# Substitutions in a nanobody directed at an NTR domain-containing protein

The target was an NTR domain-containing protein from the fish genus Sinocyclocheilus, and the binder was a 113-residue nanobody.

Target sequence: NQCVFLAEAIMMSRHDLVNKYVFSSAYRVKLISVSQSHYDQYEMGIVQVIKEGTSTRNEKRMFLSHASCRTGLGLRVGQDYLIIGPITDVWHAGSTYVYTLGKDTWVEHWPSESECGAGSTLKVKCGELKSFAQALTKSGCQT

Starting nanobody: QVQLQESGGGLVQAGGSLRLSCAASGNIDGILQGGWYRQAPGKEREFVAAIFVVDLIYYADSVKGRFTISRDNAKNTVYLQMNSLKPEDTAVYYCASDNKKYWGQGTQVTVSS

Modelled complex:
Amino acid sequence: NQCVFLAEAIMMSRHDLVNKYVFSSAYRVKLISVSQSHYDQYEMGIVQVIKEGTSTRNEKRMFLSHASCRTGLGLRVGQDYLIIGPITDVWHAGSTYVYTLGKDTWVEHWPSESECGAGSTLKVKCGELKSFAQALTKSGCQT
Amino acid sequence: QVQLQESGGGLVQAGGSLRLSCAASGNIDGILQGGWYRQAPGKEREFVAAIFVVDLIYYADSVKGRFTISRDNAKNTVYLQMNSLKPEDTAVYYCASDNKKYWGQGTQVTVSS
Repeated sequence: NQCVFLAEAIMMSRHDLVNKYVFSSAYRVKLISVSQSHYDQYEMGIVQVIKEGTSTRNEKRMFLSHASCRTGLGLRVGQDYLIIGPITDVWHAGSTYVYTLGKDTWVEHWPSESECGAGSTLKVKCGELKSFAQALTKSGCQT
Repeated sequence: QVQLQESGGGLVQAGGSLRLSCAASGNIDGILQGGWYRQAPGKEREFVAAIFVVDLIYYADSVKGRFTISRDNAKNTVYLQMNSLKPEDTAVYYCASDNKKYWGQGTQVTVSS
């Protein structure tokens, strides 16, 4: 299977996923728009750079994914996602970057603040995501 | 293992046109990007244009409006149509694919004033 889905990643911690590759990146992104063809084009806004250089923060980047992954990914415009994948999925096109979502890519929904409220079934997940991002940001070259 | 072969270079007067071709052969399954780079004597190799398997195309600012990248999937070939050529476009032009994993041997383009 050329696609990595959320169900497979439930069996590994997010730290395990980041450590799976010698060189990996992790981002919080917001899906801005989708254009569908035999490869789907997902325009993502980079909300937070969790692991990798800071040059991509607050920028829009194109993510390409084979159409066979469309249903399994289930990405929705306006939603945030955690994306973890190898640095080899980052492709340069002049002064910009194009990314791929492939078999080694982890994609996980990042709930909104309202969805993370007290009493929500997502409260634990929201806390885990925030802790994960904080831990990796502090261990990088930001301090 | 992909082989890339450029053709179409040559000598042309300023204001003229050339069309470069980059034919791909071998195991071409999974190629997502075709691209053109160029290198003038004494300078670093620089990006010219890229085309992905979808209609996602990028150009260097110096060639926008003059150069057009395209592809013919049936021939596994990427083209660079170069119009309104300037002496500054003189360089060896290289075809590249898959985030510069594969490179051709280069084809000389010389634009005389």

The target site consisted mostly of strand residues: Tyr39, Gln41, Met62, Leu64, Val90 to Ala93, Thr96, Val98 and Thr100, with Ser37 and Gly94 in loops. Numbering runs sequentially along each chain, without an antibody scheme.

All structures and outcomes described here were computed, not measured. Each variant was made from the best design so far, and its substitutions were carried forward only if it was predicted to bind better.

## 1. D98S

The first variant replaced the nanobody's Asp98, in CDR3, with serine. The starting design had no reliable docked position, so the aspartate's partners were unknown. The variant was predicted to underperform the start. It could not be placed reliably either, leaving no contacts to explain the difference.

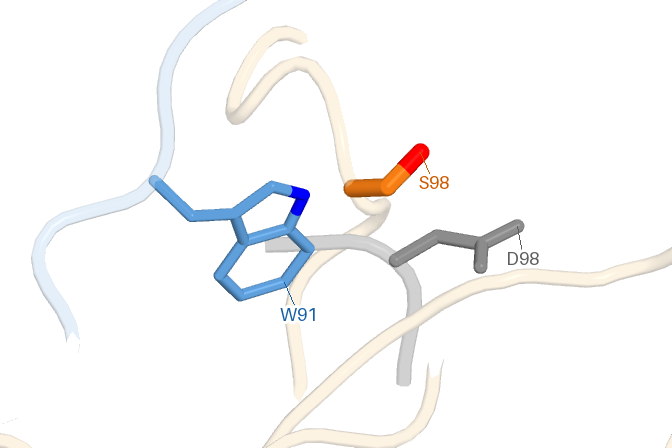
D98S near target Trp91, with the old side chain gray, the new one orange and target residues blue. Dashes in these pictures mark polar contacts in a single prediction; the text goes by what most predictions agree on, which may be fewer bonds.

## 2. L56F and Y58P

Binder Leu56 and Tyr58, in CDR2, likewise had no assignable partners. Grafting L56F and Y58P onto the starting design loosened its predicted grip. The binding mode remained uncertain. Proline restricts the backbone and phenylalanine adds bulk, so either might have been responsible.

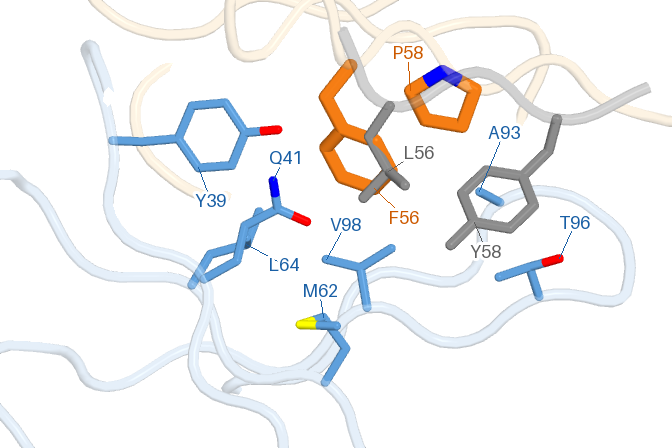
L56F and Y58P with target Tyr39, Gln41, Met62, Leu64, Ala93, Thr96 and Val98.

## 3. G34M and V54A

This variant altered binder Gly34 in CDR1 and Val54 in CDR2, whose contacts were also unknown. It was predicted to bind better and became the best design so far.

A credible complex now emerged. Ala54 lay against target Tyr39 and hydrogen-bonded through its backbone to Gln41, while Met34 made no consistent target contact. The smaller alanine may have eased the loop's approach, although methionine could have helped indirectly.

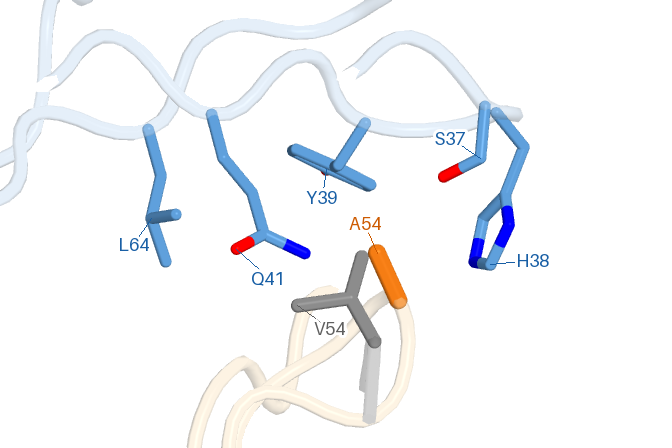
V54A beside target Ser37, His38, Tyr39, Gln41 and Leu64.

## 4. K100E

K100E reversed the charge of a CDR3 residue that had no consistent contact with the target. The computed verdict was an improvement, and the substitution was kept. Glu100 also lacked a steady partner, so contacts did not explain the gain; a longer-range electrostatic effect was possible.

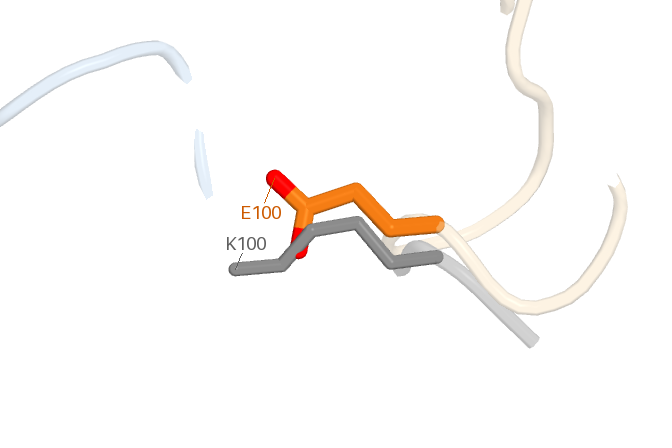
K100E, with no target residue close enough to be drawn.

## 5. D98V and N99L

In CDR3, Asp98 and Asn99 both rested against target Trp91, and Asn99 hydrogen-bonded to the backbone of Val90 and His92. Introduced together, D98V and N99L severely compromised predicted affinity. No dependable complex was obtained. Leucine's side chain cannot form hydrogen bonds, a plausible cause, though valine may have contributed.

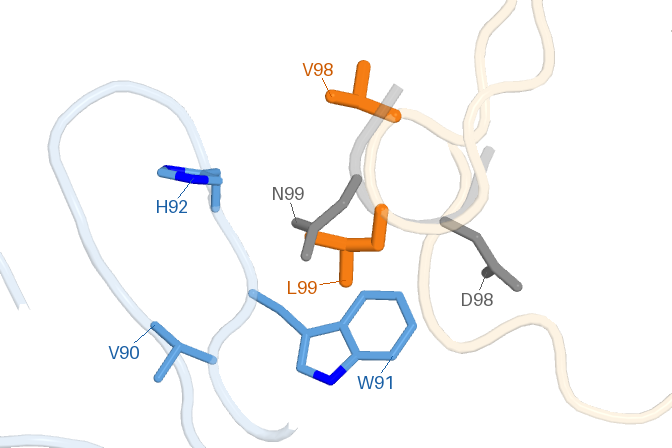
D98V and N99L laid onto the earlier design's pose, near target Val90, Trp91 and His92.

## 6. Y58L and N99K

Binder Tyr58 covered target Ala93, Thr96 and Val98, while Asn99 bonded to the target backbone. The nanobody carrying Y58L and N99K was predicted to fall far short of the best design so far. Its position on the target became uncertain. Leucine lacks the broad ring, and lysine probably could not reproduce the short amide's bonding geometry.

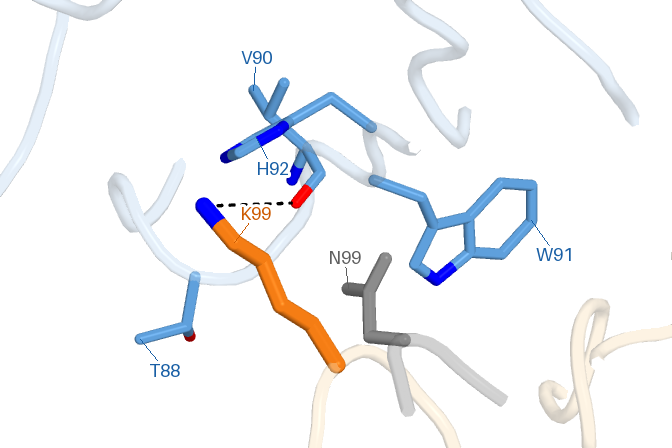
N99K near target Thr88, Val90, Trp91 and His92.

## 7. F52L and L56V

In CDR2, Phe52 contacted target Leu64, Trp91, Ala93 and Val98, and Leu56 contacted Gln41, Met62, Leu64 and Val98. Adding F52L and L56V greatly weakened the modelled grip. The variant had no convincing binding mode. Both replacements were hydrophobic but smaller, suggesting that this patch needed to be filled as well as covered with nonpolar groups.

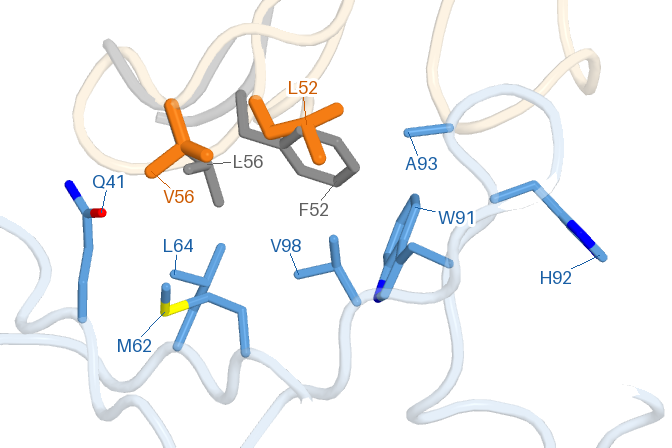
F52L and L56V laid onto the earlier design's pose, with target Gln41, Met62, Leu64, Trp91, Ala93 and Val98.

## 8. F52Q

Here only binder Phe52 changed, exchanging the ring that met target Leu64, Trp91, Ala93 and Val98 for glutamine. This variant was expected to bind far worse. It could not be docked with confidence. The single substitution showed the position's importance: a flexible polar amide presumably made a poor partner for these nonpolar side chains.

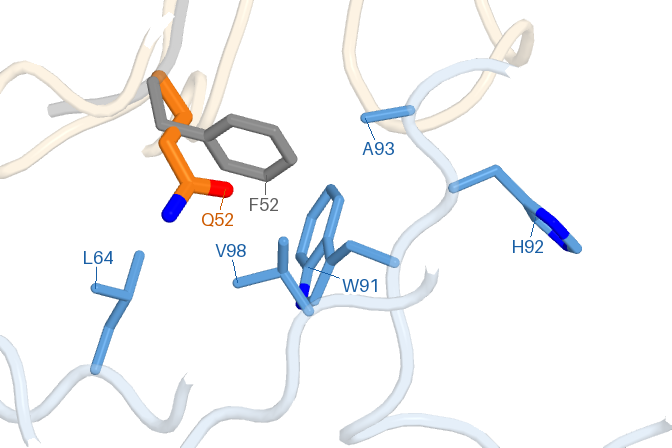
F52Q laid onto the earlier design's pose, among target Leu64, Trp91, His92, Ala93 and Val98.

## 9. V53I

V53I added a methylene group to a CDR2 residue that touched target Tyr39. Predicted binding worsened. Ile53 still touched Tyr39 and gained no new partner. The contacts did not explain the decline, although the larger side chain may have fitted less comfortably.

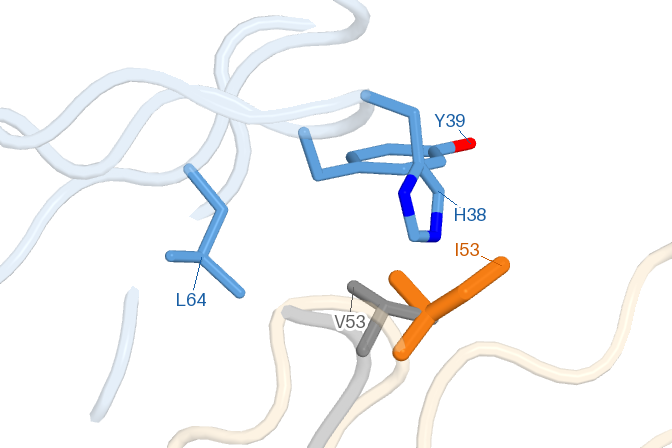
V53I beside target His38, Tyr39 and Leu64.

## 10. D98N and N99G

This variant returned to binder Asp98 and Asn99, which flanked target Trp91. With D98N and N99G, computed affinity fell sharply. No reliable complex remained. Glycine removed the amide that had bonded to the target backbone and probably loosened the loop, but the loss of aspartate's charge could also have mattered.

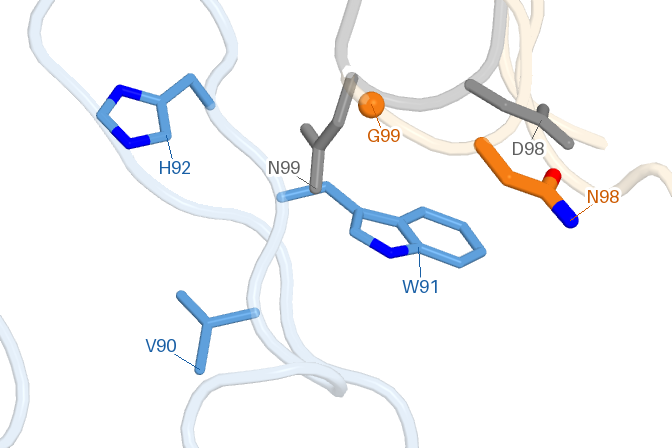
D98N and N99G near target Val90, Trp91 and His92.

## 11. Y58S

Binder Tyr58, which spanned target Ala93, Thr96 and Val98, was replaced with serine. The resulting nanobody was predicted to underperform the best design so far by a wide margin.

Ser58 touched Ala93 and gained a hydrogen bond to its backbone, but no longer reached Thr96 or Val98. Binder Ala54 also lost contact with Tyr39. The new bond apparently could not compensate for the ring's broad coverage.

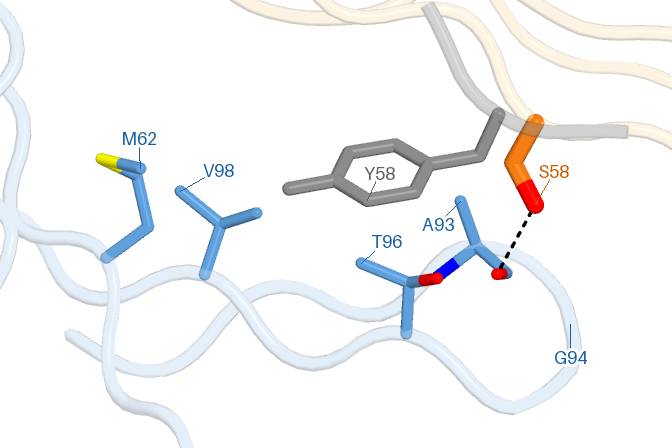
Y58S with target Met62, Ala93, Gly94, Thr96 and Val98.

## 12. A54S and D98N

Binder Ala54 touched target Tyr39 and bonded through its backbone to Gln41, and Asp98 touched Trp91. Grafting on A54S and D98N markedly loosened the predicted grip.

Those interactions all survived, and Ser54 added packing and hydrogen bonding with Gln41, so the contacts did not account for the result. The cost of stripping water from the hydroxyl, or the lost charge at position 98, might have been responsible.

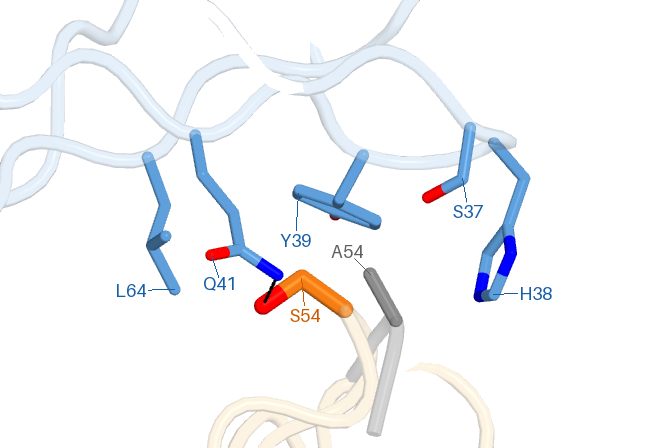
A54S beside target Ser37, His38, Tyr39, Gln41 and Leu64.

## 13. L32I and A54G

Binder Leu32, in CDR1, contacted target Tyr39 and Trp91, while Ala54 met Tyr39 and Gln41. The variant with L32I and A54G was predicted to bind better, and both substitutions were carried forward.

Ile32 retained only Trp91, and Gly54 only the backbone hydrogen bond to Gln41. Meanwhile, binder Asn99 and Glu100 gained packing against target His92. Easing contact at Tyr39 may have let CDR3 settle closer, but neither substitution could be credited alone.

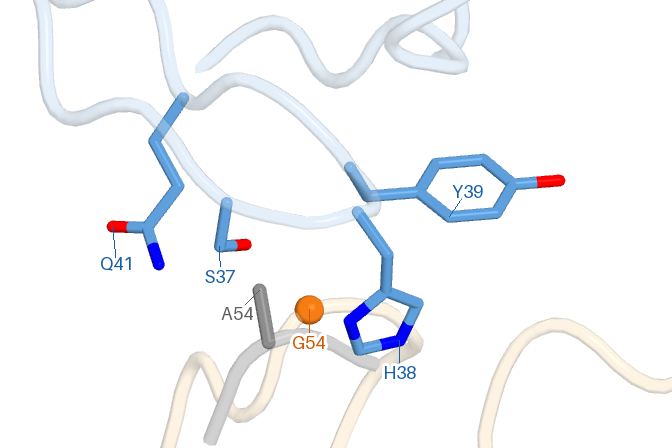
A54G near target Ser37, His38, Tyr39 and Gln41.

## 14. G54D and N99G

Binder Gly54 bonded to target Gln41, while Asn99 bonded to the backbone of Val90 and His92 and lay against Trp91 and His92. The computed verdict on G54D with N99G was much weaker binding. The docking became unreliable. Aspartate brought bulk and charge to a position that seemed to favor small residues, and the amide at position 99 was again missing.

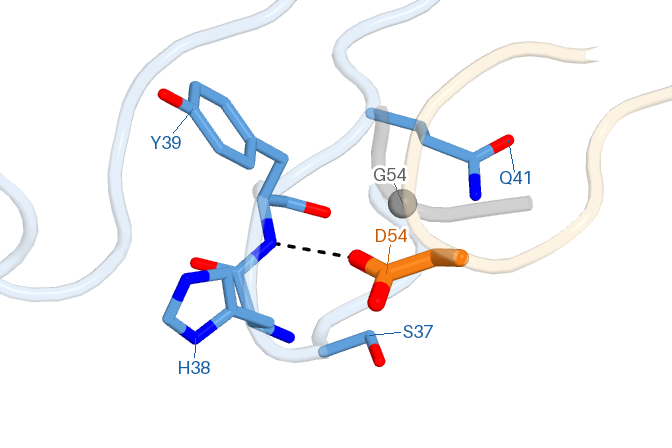
G54D near target Ser37, His38, Tyr39 and Gln41.

## 15. F52D and L56N

Binder Phe52 and Leu56 shared the surface formed by target Leu64 and Val98. Introducing F52D and L56N greatly reduced predicted affinity. No trustworthy arrangement was found. Burying charged and polar groups against hydrocarbon side chains is costly, which probably worked against this pair.

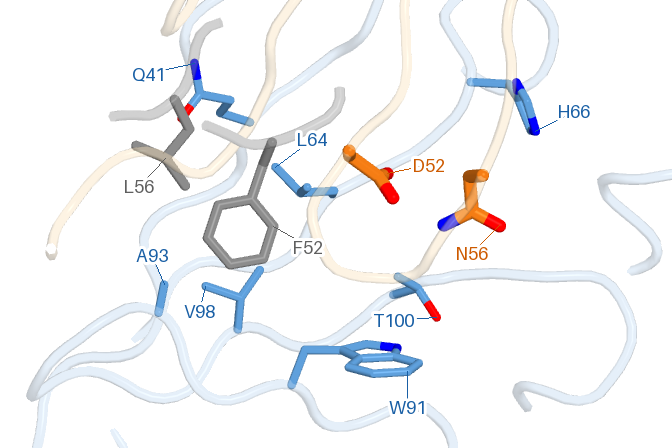
F52D and L56N with target Gln41, Leu64, His66, Trp91, Ala93, Val98 and Thr100.

## 16. L56Q and N99D

Binder Leu56 sat against target Gln41, Met62, Leu64 and Val98, and Asn99 bonded to the backbone on either side of Trp91. The design carrying L56Q and N99D was predicted to perform far below the best design so far. Its binding mode was unresolved. Glutamine likely suited the largely nonpolar patch poorly, and aspartate, despite resembling asparagine, cannot normally donate a side-chain hydrogen bond.

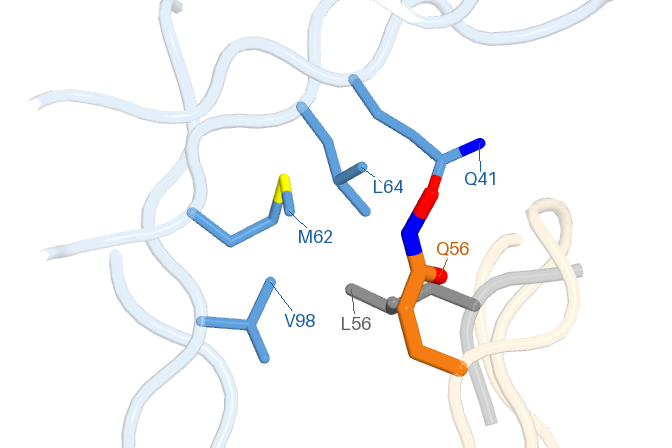
L56Q among target Gln41, Met62, Leu64 and Val98.

## 17. D98W

D98W placed a large aromatic side chain where binder Asp98 had touched target Trp91. This substitution drastically weakened the modelled grip. The nanobody could no longer be positioned reliably. Crowding was possible, but smaller neutral replacements had also appeared only in poorer variants, hinting that aspartate's charge or its influence on loop shape mattered.

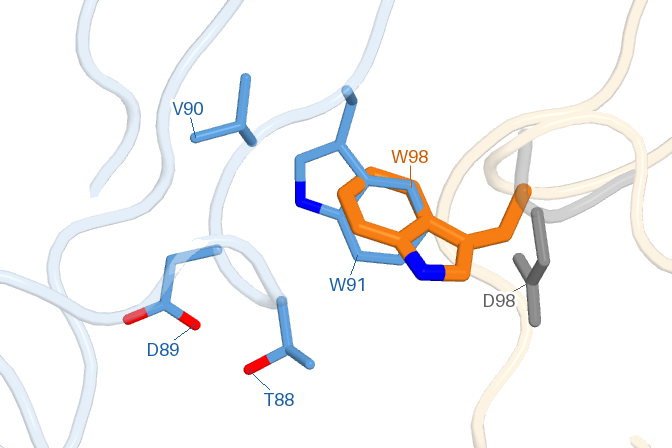
D98W laid onto the earlier design's pose, near target Thr88, Asp89, Val90 and Trp91.

## What the target wants from a binder

The best design overall was variant 13, which differed from the start by L32I, G34M, V54G and K100E. It was predicted to bind far better than the start, although its interface was modelled with only moderate confidence.

Final nanobody: QVQLQESGGGLVQAGGSLRLSCAASGNIDGIIQMGWYRQAPGKEREFVAAIFVGDLIYYADSVKGRFTISRDNAKNTVYLQMNSLKPEDTAVYYCASDNEKYWGQGTQVTVSS

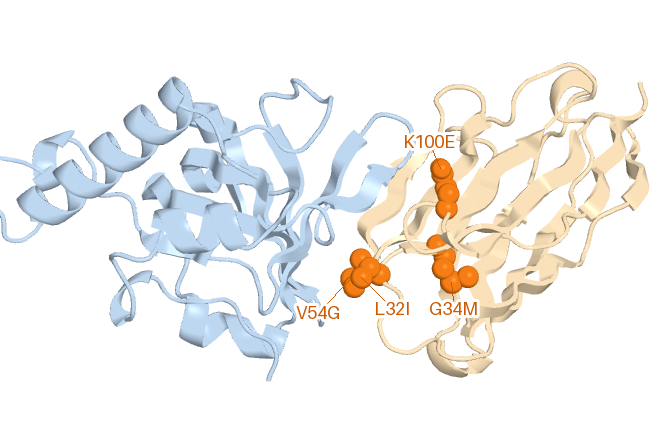
The final complex, with the target pale blue, the binder pale orange and side chains that differ from the start as orange spheres.

The predictions favored broad hydrophobic coverage from CDR2: Phe52, Leu56 and Tyr58 over the target surface that includes Met62, Leu64, Trp91, Ala93 and Val98. Framework Phe47 extended this coverage to Gly94. Single substitutions supported the need for the rings at 52 and 58, whereas Leu56 was only ever changed alongside another residue. Near target Tyr39 and Gln41, compact residues were preferred: valine at binder position 53 and glycine or alanine at 54.

Around target Trp91 and His92, the models favored polar groups able to bond to the backbone, supplied by binder Asn99 and Gln33, with Ile32, Asp98 and Glu100 alongside. Every variant lacking Asn99 fared much worse, though each carried a second change. Glutamate was preferred to lysine at position 100.

On these predictions, a designer should avoid shrinking the CDR2 hydrophobic residues or making them polar, enlarging positions 53 and 54, and replacing Asp98 or Asn99.